The target is MobC, a plasmid mobilization relaxosome protein from Bacillota, and the sequence used here may be just one domain of it.

Target sequence: MKLDLKDVKEMITLLRRCSNNLNQYAKRANAINSVYITDIEDLQNRLDEIWNVSKEILQRLSTIQ

The site is almost entirely helical and rich in polar and charged side chains. The binder is a nanobody (VHH) of 120 residues.

Starting design: QLQLVESGGGLVQAGGSLRLSCTASGRAYAMGWFRQGPGKEREFVARISLSGRYIYYADSVKGRFTISRDNAKNTLYLQMNSLKSEDTAVYYCAALNRLWLWSEEDVDSWGKGTRVTVSS

All structures and outcomes described here come from computation, not measurement. Residues are numbered sequentially along each chain, without an antibody numbering scheme. Every swap is in the binder, and each variant is compared with the baseline, the best design so far.

## Variant 1

Q: Binder Tyr54 lies against target Glu41, Asp42 and Asn45, hydrogen bonding to Asp42, while binder Trp102 rests on target Arg16 and Trp51. What happens with Tyr54Glu and Trp102Pro?

A: The pair is strongly disfavored by the calculation, so the starting design stays. No reliable binding position emerges. Glutamate may be repelled by the acidic patch, and proline may distort its loop, but their effects cannot be separated.

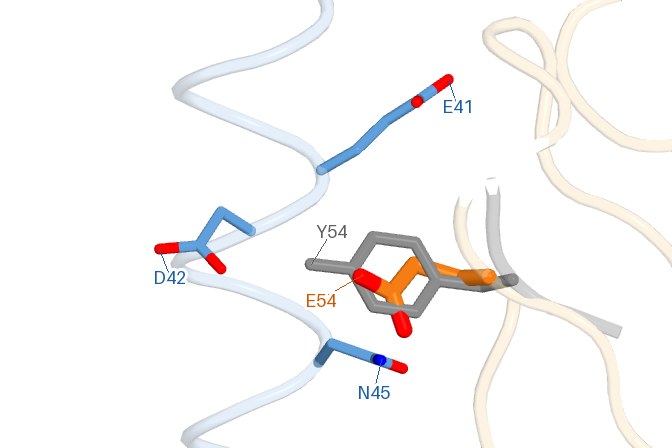
Tyr54Glu beside target Glu41, Asp42 and Asn45, with the old side chain gray, the new one orange and target residues blue. In every panel, a dashed line is a polar contact in that particular model; the text counts only contacts that most of the models share.

## Variant 2

Q: Binder Arg98 hydrogen bonds to target Asn20. How does Arg98Gly fare?

A: Predicted affinity increases, and Gly98 joins the baseline. Glycine only grazes target Asn23 and Gln44, but binder Arg53 gains a salt bridge to target Glu41. A smaller, more flexible residue may let the surrounding interface settle better.

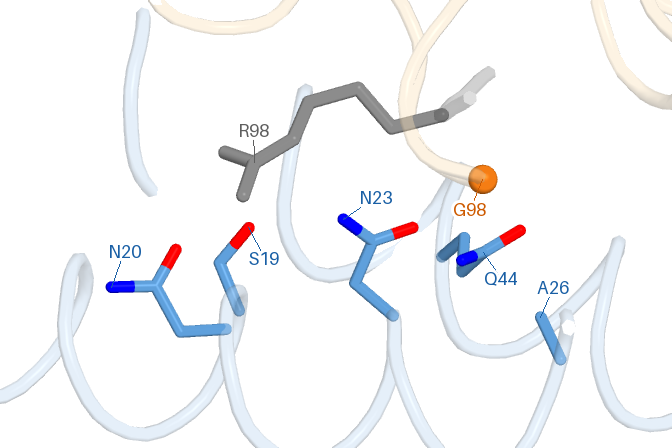
Arg98Gly with target Asn20, Asn23 and Gln44.

## Variant 3

Q: Binder Trp100 now only brushes target Asp48. What does Trp100Arg do?

A: It gives a better predicted binder and is kept. Arg100 lies against target Ser19 and Trp51 and hydrogen bonds to target Asn20, while binder Tyr29 gains contact with target Glu41. These gains apparently outweigh the nearby positive charge of target Arg16 and the loss of two links, from binder Arg53 to target Glu41 and from binder Tyr56 to target Asn45.

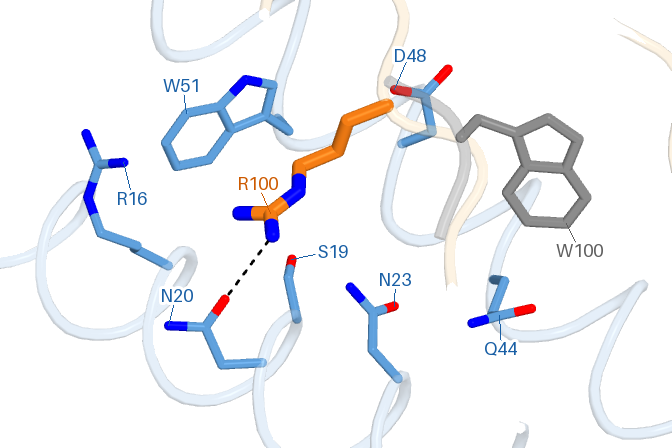
Trp100Arg among target Arg16, Ser19, Asn20, Asp48 and Trp51.

## Variant 4

Q: Binder Arg53 touches target Thr38 and forms a salt bridge with target Asp42. What follows from Arg53Tyr?

A: Predicted affinity decreases sharply, and Arg53 stays. Tyrosine finds no lasting contact, and binder Arg27 loses its backbone hydrogen bond to target Asn30. A neutral ring probably cannot replace a positive charge beside this acidic stretch of helix.

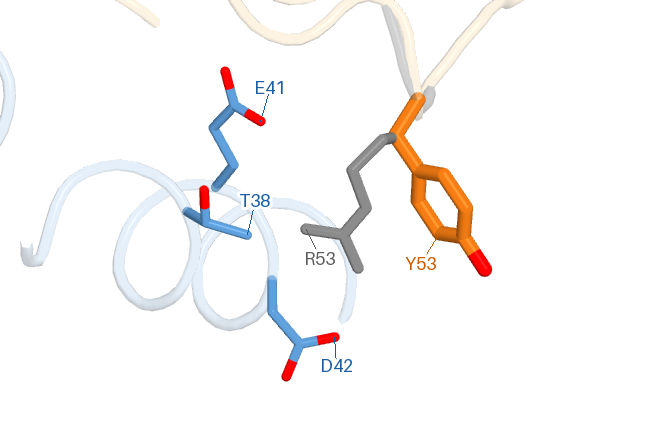
Arg53Tyr with target Thr38, Glu41 and Asp42.

## Variant 5

Q: Binder Arg53 pairs with target Asp42, and binder Arg100 reaches target Ser19, Asn20 and Trp51. How do Arg53Asn and Arg100Ile fare together?

A: This is a far poorer predicted binder, and neither swap is kept. It cannot be placed on the target with confidence. Removing a salt bridge and a hydrogen bond at separate parts of the site may be responsible, though each swap's share is unknown.

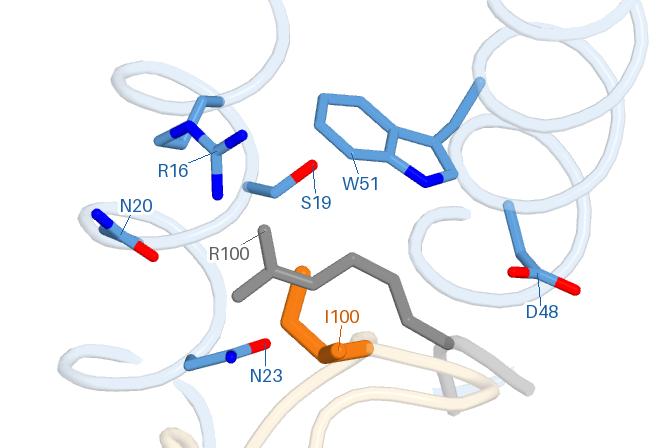
Arg100Ile, with the variant laid onto the baseline's pose, near target Arg16, Ser19, Asn20 and Trp51.

## Variant 6

Q: Binder Arg53 contacts target Thr38 and Asp42, while binder Asn97 touches target Lys27 and hydrogen bonds through its backbone to target Gln44. What comes of Arg53Val with Asn97Glu?

A: The calculation disfavors the pair, and the baseline holds. Val53 has no stable contact, and Glu97 hardly reaches target Lys27. The binder shifts toward target Ile32, and its Arg27 lets go of target Asn30. The missing salt bridge plausibly contributes, but either swap could drive the shift.

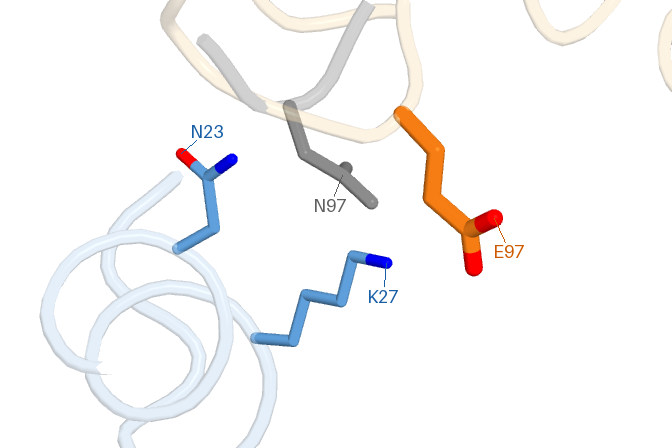
Asn97Glu beside target Asn23 and Lys27.

## Variant 7

Q: Binder Tyr29 sits among target Ala26, Asn30, Ile37, Glu41 and Gln44, hydrogen bonding to the last. What is the effect of Tyr29Ile?

A: Predicted affinity decreases, so the swap is dropped. Isoleucine touches only target Ala26 and Lys27, and losses elsewhere include the salt bridge from binder Glu105 to target Arg16. A short, branched side chain seems unable to span this surface, and it offers no hydrogen bond donor.

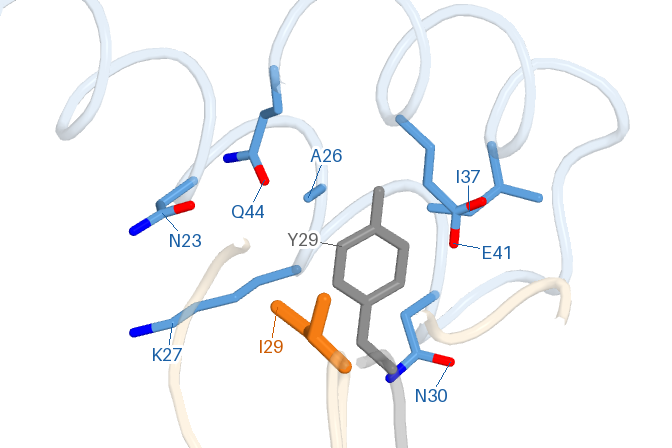
Tyr29Ile among target Ala26, Lys27, Asn30, Ile37, Glu41 and Gln44.

## Variant 8

Q: Binder Tyr29 covers that same surface, and binder Ser51 hydrogen bonds to target Glu41 through both backbone and side chain. What about Tyr29Trp with Ser51Thr?

A: The pair is favored by the calculation and enters the baseline. Trp29 keeps tyrosine's contacts, including the hydrogen bond, and adds target Ile40. Thr51 keeps serine's bonds and also presses against target Glu41, which regains its salt bridge with binder Arg53. Both larger side chains probably fill space without sacrificing polar contacts, but neither can be credited alone.

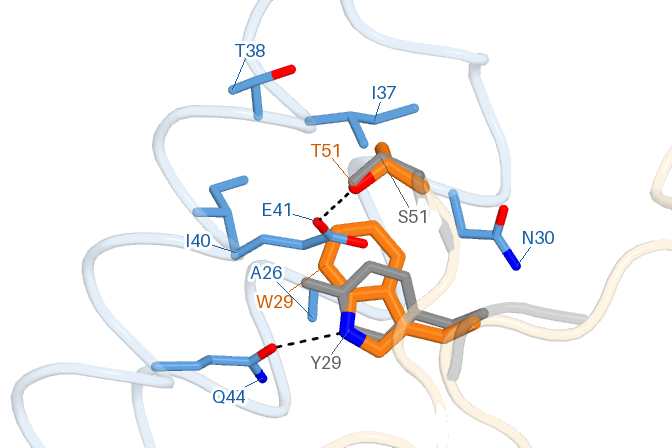
Tyr29Trp and Ser51Thr with target Ala26, Asn30, Ile37, Ile40, Glu41 and Gln44.

## Variant 9

Q: Binder Leu99 rests on target Gln44 and Asn45, and binder Trp102 now just skims target Asn52. What do Leu99Thr and Trp102Ser change?

A: Predicted affinity is about the same, and the baseline stands. Thr99 still touches target Gln44, Ser102 has no steady partner, and binder Leu101 loses its backbone bond to target Asp48. The large ring at 102 appears to contribute little here.

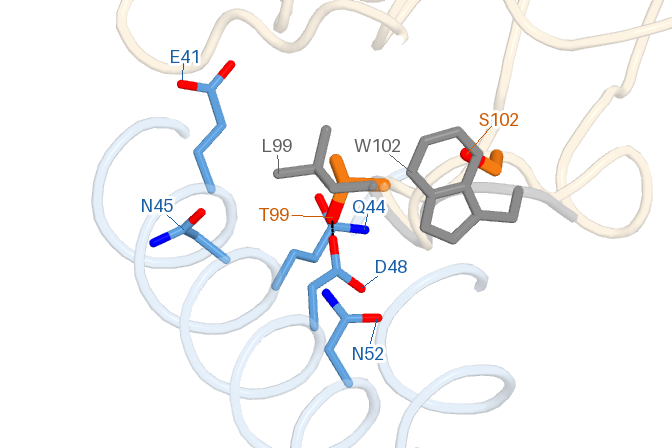
Leu99Thr and Trp102Ser near target Gln44, Asn45, Asp48 and Asn52.

## Variant 10

Q: With binder Leu99 still against target Gln44 and Asn45, what does Leu99Thr do alone?

A: The calculation has no clear preference, so leucine stays. Threonine contacts target Gln44 and Asp48. Binder Tyr56 gains a hydrogen bond to target Asn45 while binder Leu101 loses its bond to target Asp48, changes that may roughly cancel.

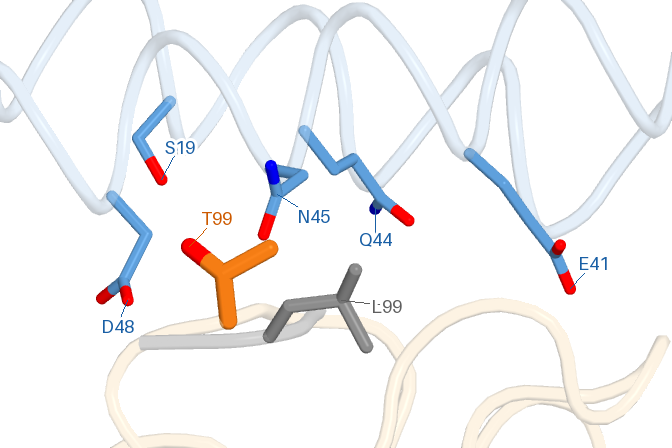
Leu99Thr with target Gln44, Asn45 and Asp48.

## Variant 11

Q: Binder Asp106 hydrogen bonds to target Asn23. How does Asp106Thr compare?

A: It is a poorer predicted binder and is set aside. Threonine scarcely reaches target Asn23, and the backbone bond from binder Leu101 to target Asp48 disappears. Aspartate's carboxylate is likely the better acceptor for the asparagine amide.

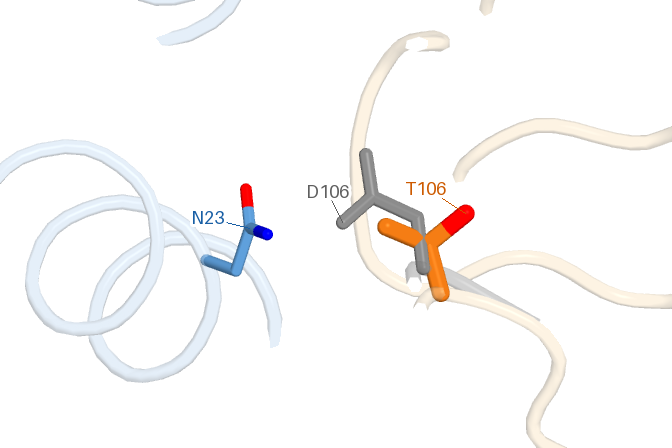
Asp106Thr beside target Asn23.

## Variant 12

Q: Binder Leu101 bonds through its backbone to target Asp48, and binder Trp102 lightly touches target Asn52. What results from Leu101Thr with Trp102Ser?

A: Predicted affinity increases, and both swaps are carried forward. Thr101 keeps the backbone bond and adds a hydrogen bond to target Asn52, Ser102 hydrogen bonds to target Trp51, and binder Asn97 gains contact with target Asn23. Smaller residues may help the loop fit this end of the site, although the gain belongs to the pair.

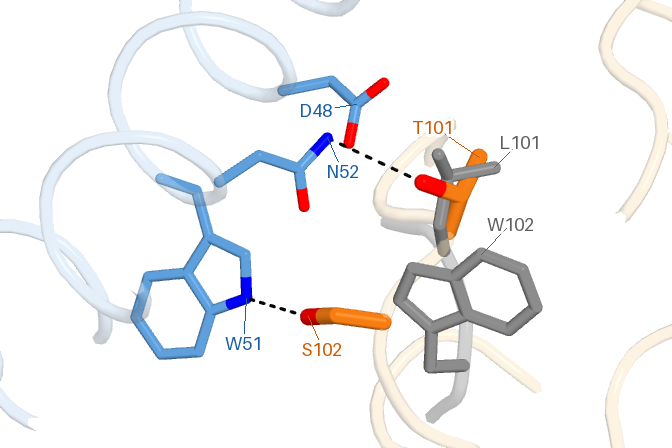
Leu101Thr and Trp102Ser with target Asp48, Trp51 and Asn52.

## Variant 13

Q: Binder Leu99 still lies on target Gln44 and Asn45. How does Leu99Thr fare in the new baseline?

A: This time it is disfavored by the calculation, and Leu99 remains. Threonine makes only glancing contact with target Gln44 and Asp48, and binder Asn97 loses touch with target Asn23. The effect of this swap seems to depend on the rest of the loop.

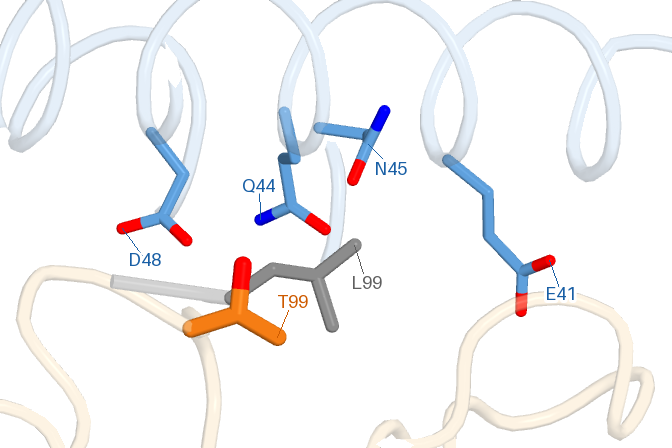
Leu99Thr near target Glu41, Gln44, Asn45 and Asp48.

## Variant 14

Q: Binder Thr101 hydrogen bonds to target Asn52 and, through its backbone, to target Asp48. What happens with Thr101Ala?

A: Predicted affinity is essentially unchanged, and Thr101 is retained. Alanine preserves only the backbone bond. The bond to target Asn52 therefore looks dispensable and is unlikely to explain the gain in variant 12 by itself.

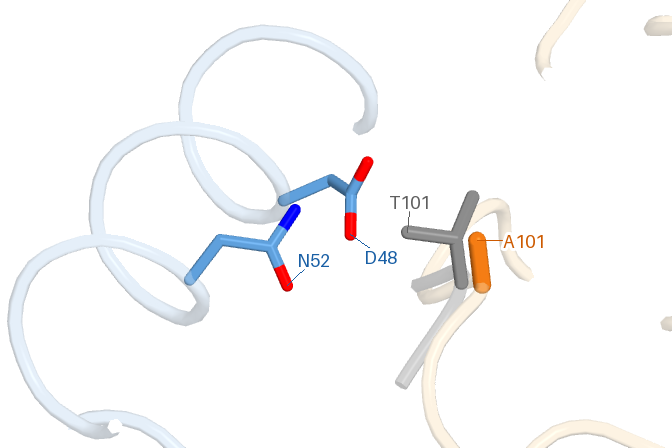
Thr101Ala beside target Asp48 and Asn52.

## Variant 15

Q: Binder Trp29 contacts target Ala26, Asn30, Ile37, Ile40, Glu41 and Gln44, and binder Leu99 touches target Gln44 and Asn45. What do Trp29Val and Leu99Thr do together?

A: They make a much poorer predicted binder and are discarded. Valine reaches only target Ala26, Lys27 and Asn30. Thr99 hydrogen bonds to the backbone of target Gln44 and binder Asp108 pairs with target Lys27, but binder Asp106 loses its bond to target Asn23. Removing the ring is a likely cause, as in variant 7, though Leu99Thr alone is also disfavored in this baseline.

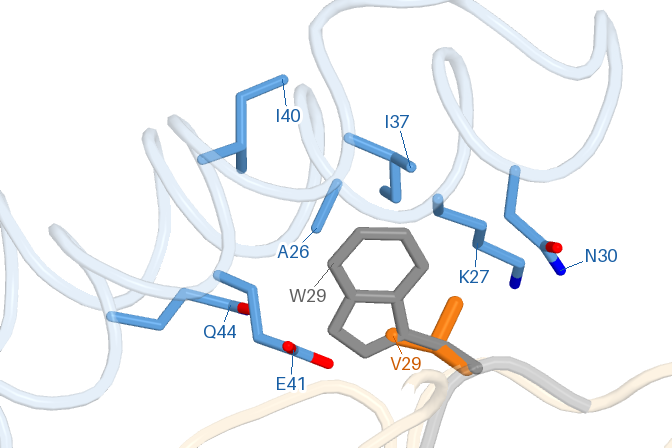
Trp29Val among target Ala26, Lys27, Asn30, Ile37, Ile40 and Gln44.

## Variant 16

Q: Binder Arg53 forms salt bridges with target Glu41 and Asp42, and binder Arg100 contacts target Ser19, Asn20 and Trp51, close to Arg16. What follows from Arg53Ser with Arg100Gln?

A: Predicted affinity decreases, so both arginines stay. Ser53 merely grazes target Glu41, and Gln100 rests on target Asp48. Binder Thr101 and Asp106 lose their bonds to target Asp48 and Asn23, respectively. Any relief from repulsion by target Arg16 apparently fails to offset the lost contacts.

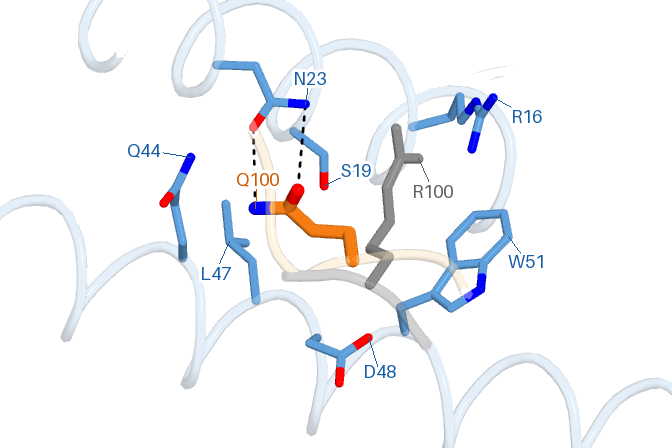
Arg100Gln with target Arg16, Ser19, Asp48 and Trp51.

## Variant 17

Q: Binder Arg27 forms a network of hydrogen bonds with target Asn30 and with Asn33, in a target loop. What is the effect of Arg27Glu?

A: The calculation disfavors it, and the baseline is unchanged. Glutamate retains only faint contact with target Asn30. Its shorter side chain accepts hydrogen bonds where arginine donates them, which probably undoes the network.

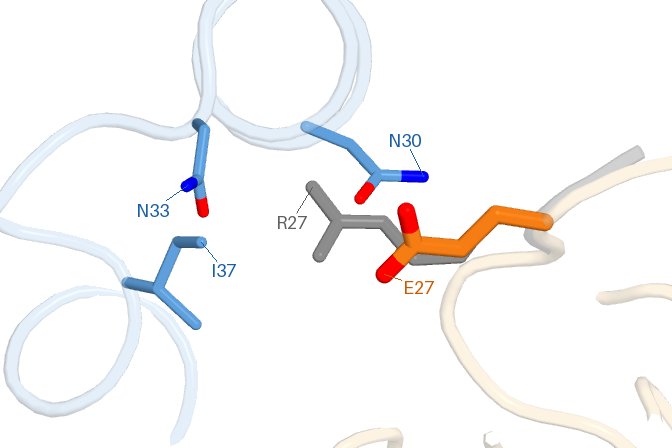
Arg27Glu near target Asn30, Asn33 and Ile37.

## Variant 18

Q: Binder Leu96 has no lasting target contact, while binder Leu99 touches target Gln44 and Asn45. How does Leu96Gly with Leu99Thr compare?

A: It is a comparable predicted binder, and neither swap is adopted. Gly96 stays out of contact and Thr99 touches target Gln44, while binder Arg53 and Asn97 pick up target Thr38 and Lys27, respectively. Glycine may let the loop accommodate threonine better than in variant 13.

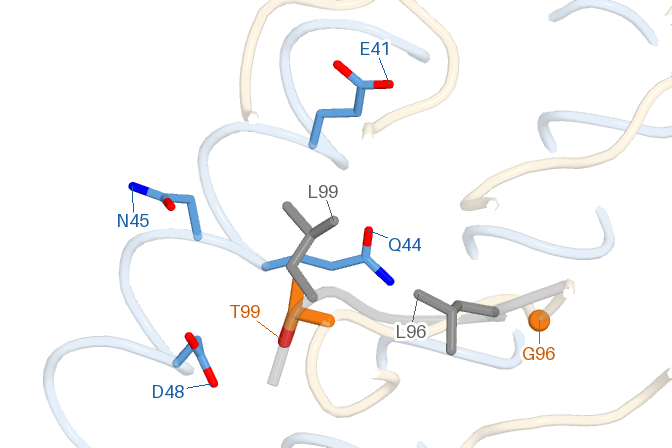
Leu99Thr and Leu96Gly with target Glu41, Gln44, Asn45 and Asp48.

## Variant 19

Q: Binder Thr51 holds target Glu41 through backbone and side chain, while binder Tyr56 has no steady partner. What comes of Thr51Lys with Tyr56Val?

A: Predicted affinity stays about level, and the baseline remains. Lys51 keeps the backbone bond and lies along target Ile37 and Glu41 without forming a salt bridge. This packing may offset the lost side-chain hydrogen bonds from binder Ser49 and Thr51 to target Glu41.

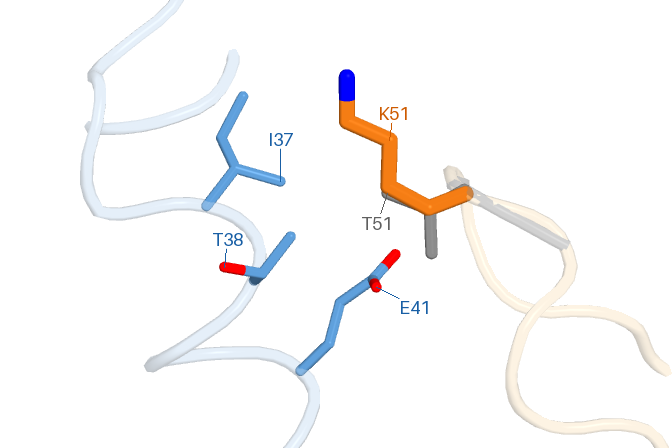
Thr51Lys beside target Ile37, Thr38 and Glu41.

## The resulting design

The best design is variant 12, carrying Tyr29Trp, Ser51Thr, Arg98Gly, Trp100Arg, Leu101Thr and Trp102Ser. It is a far better predicted binder than the starting design, and its interface is modelled with moderate confidence.

Final design: QLQLVESGGGLVQAGGSLRLSCTASGRAWAMGWFRQGPGKEREFVARISLTGRYIYYADSVKGRFTISRDNAKNTLYLQMNSLKSEDTAVYYCAALNGLRTSSEEDVDSWGKGTRVTVSS

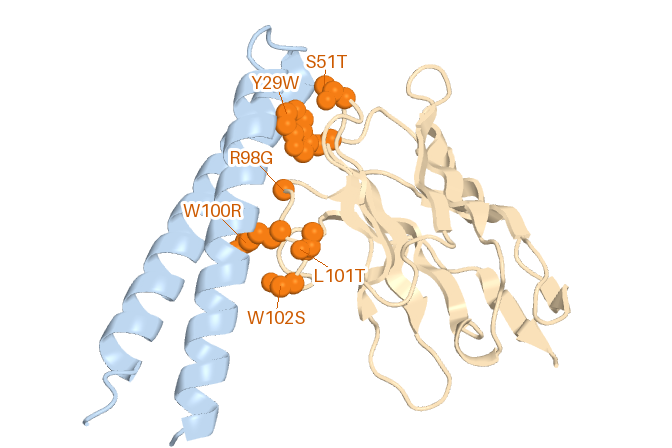
The whole final complex, with the target pale blue, the binder pale orange and side chains that differ from the start as orange spheres.

## What this target wants from a binder

The predictions favor a large aromatic residue at binder position 29, able to span target Ala26, Asn30 and Ile37 and hydrogen bond to target Gln44. They also favor arginine at 53, facing target Glu41 and Asp42, and at 27, bonding to target Asn30 and Asn33. Binder Tyr54 and the backbone at 50 and 51 help cover the acidic patch, while the side chain at 51 appears more tolerant.

In the binder's long loop, the predictions favor glycine at 98, arginine at 100 reaching target Ser19, Asn20 and Trp51, and aspartate at 106 for target Asn23. Small residues at 101 and 102 are favored together, and leucine is the safer choice at 99, where threonine is neutral or costly depending on its neighbors.

They argue against small branched residues at 29, glutamate at 27, threonine at 106 and the combination of Glu54 with Pro102. Every variant lacking binder Arg53 is disfavored.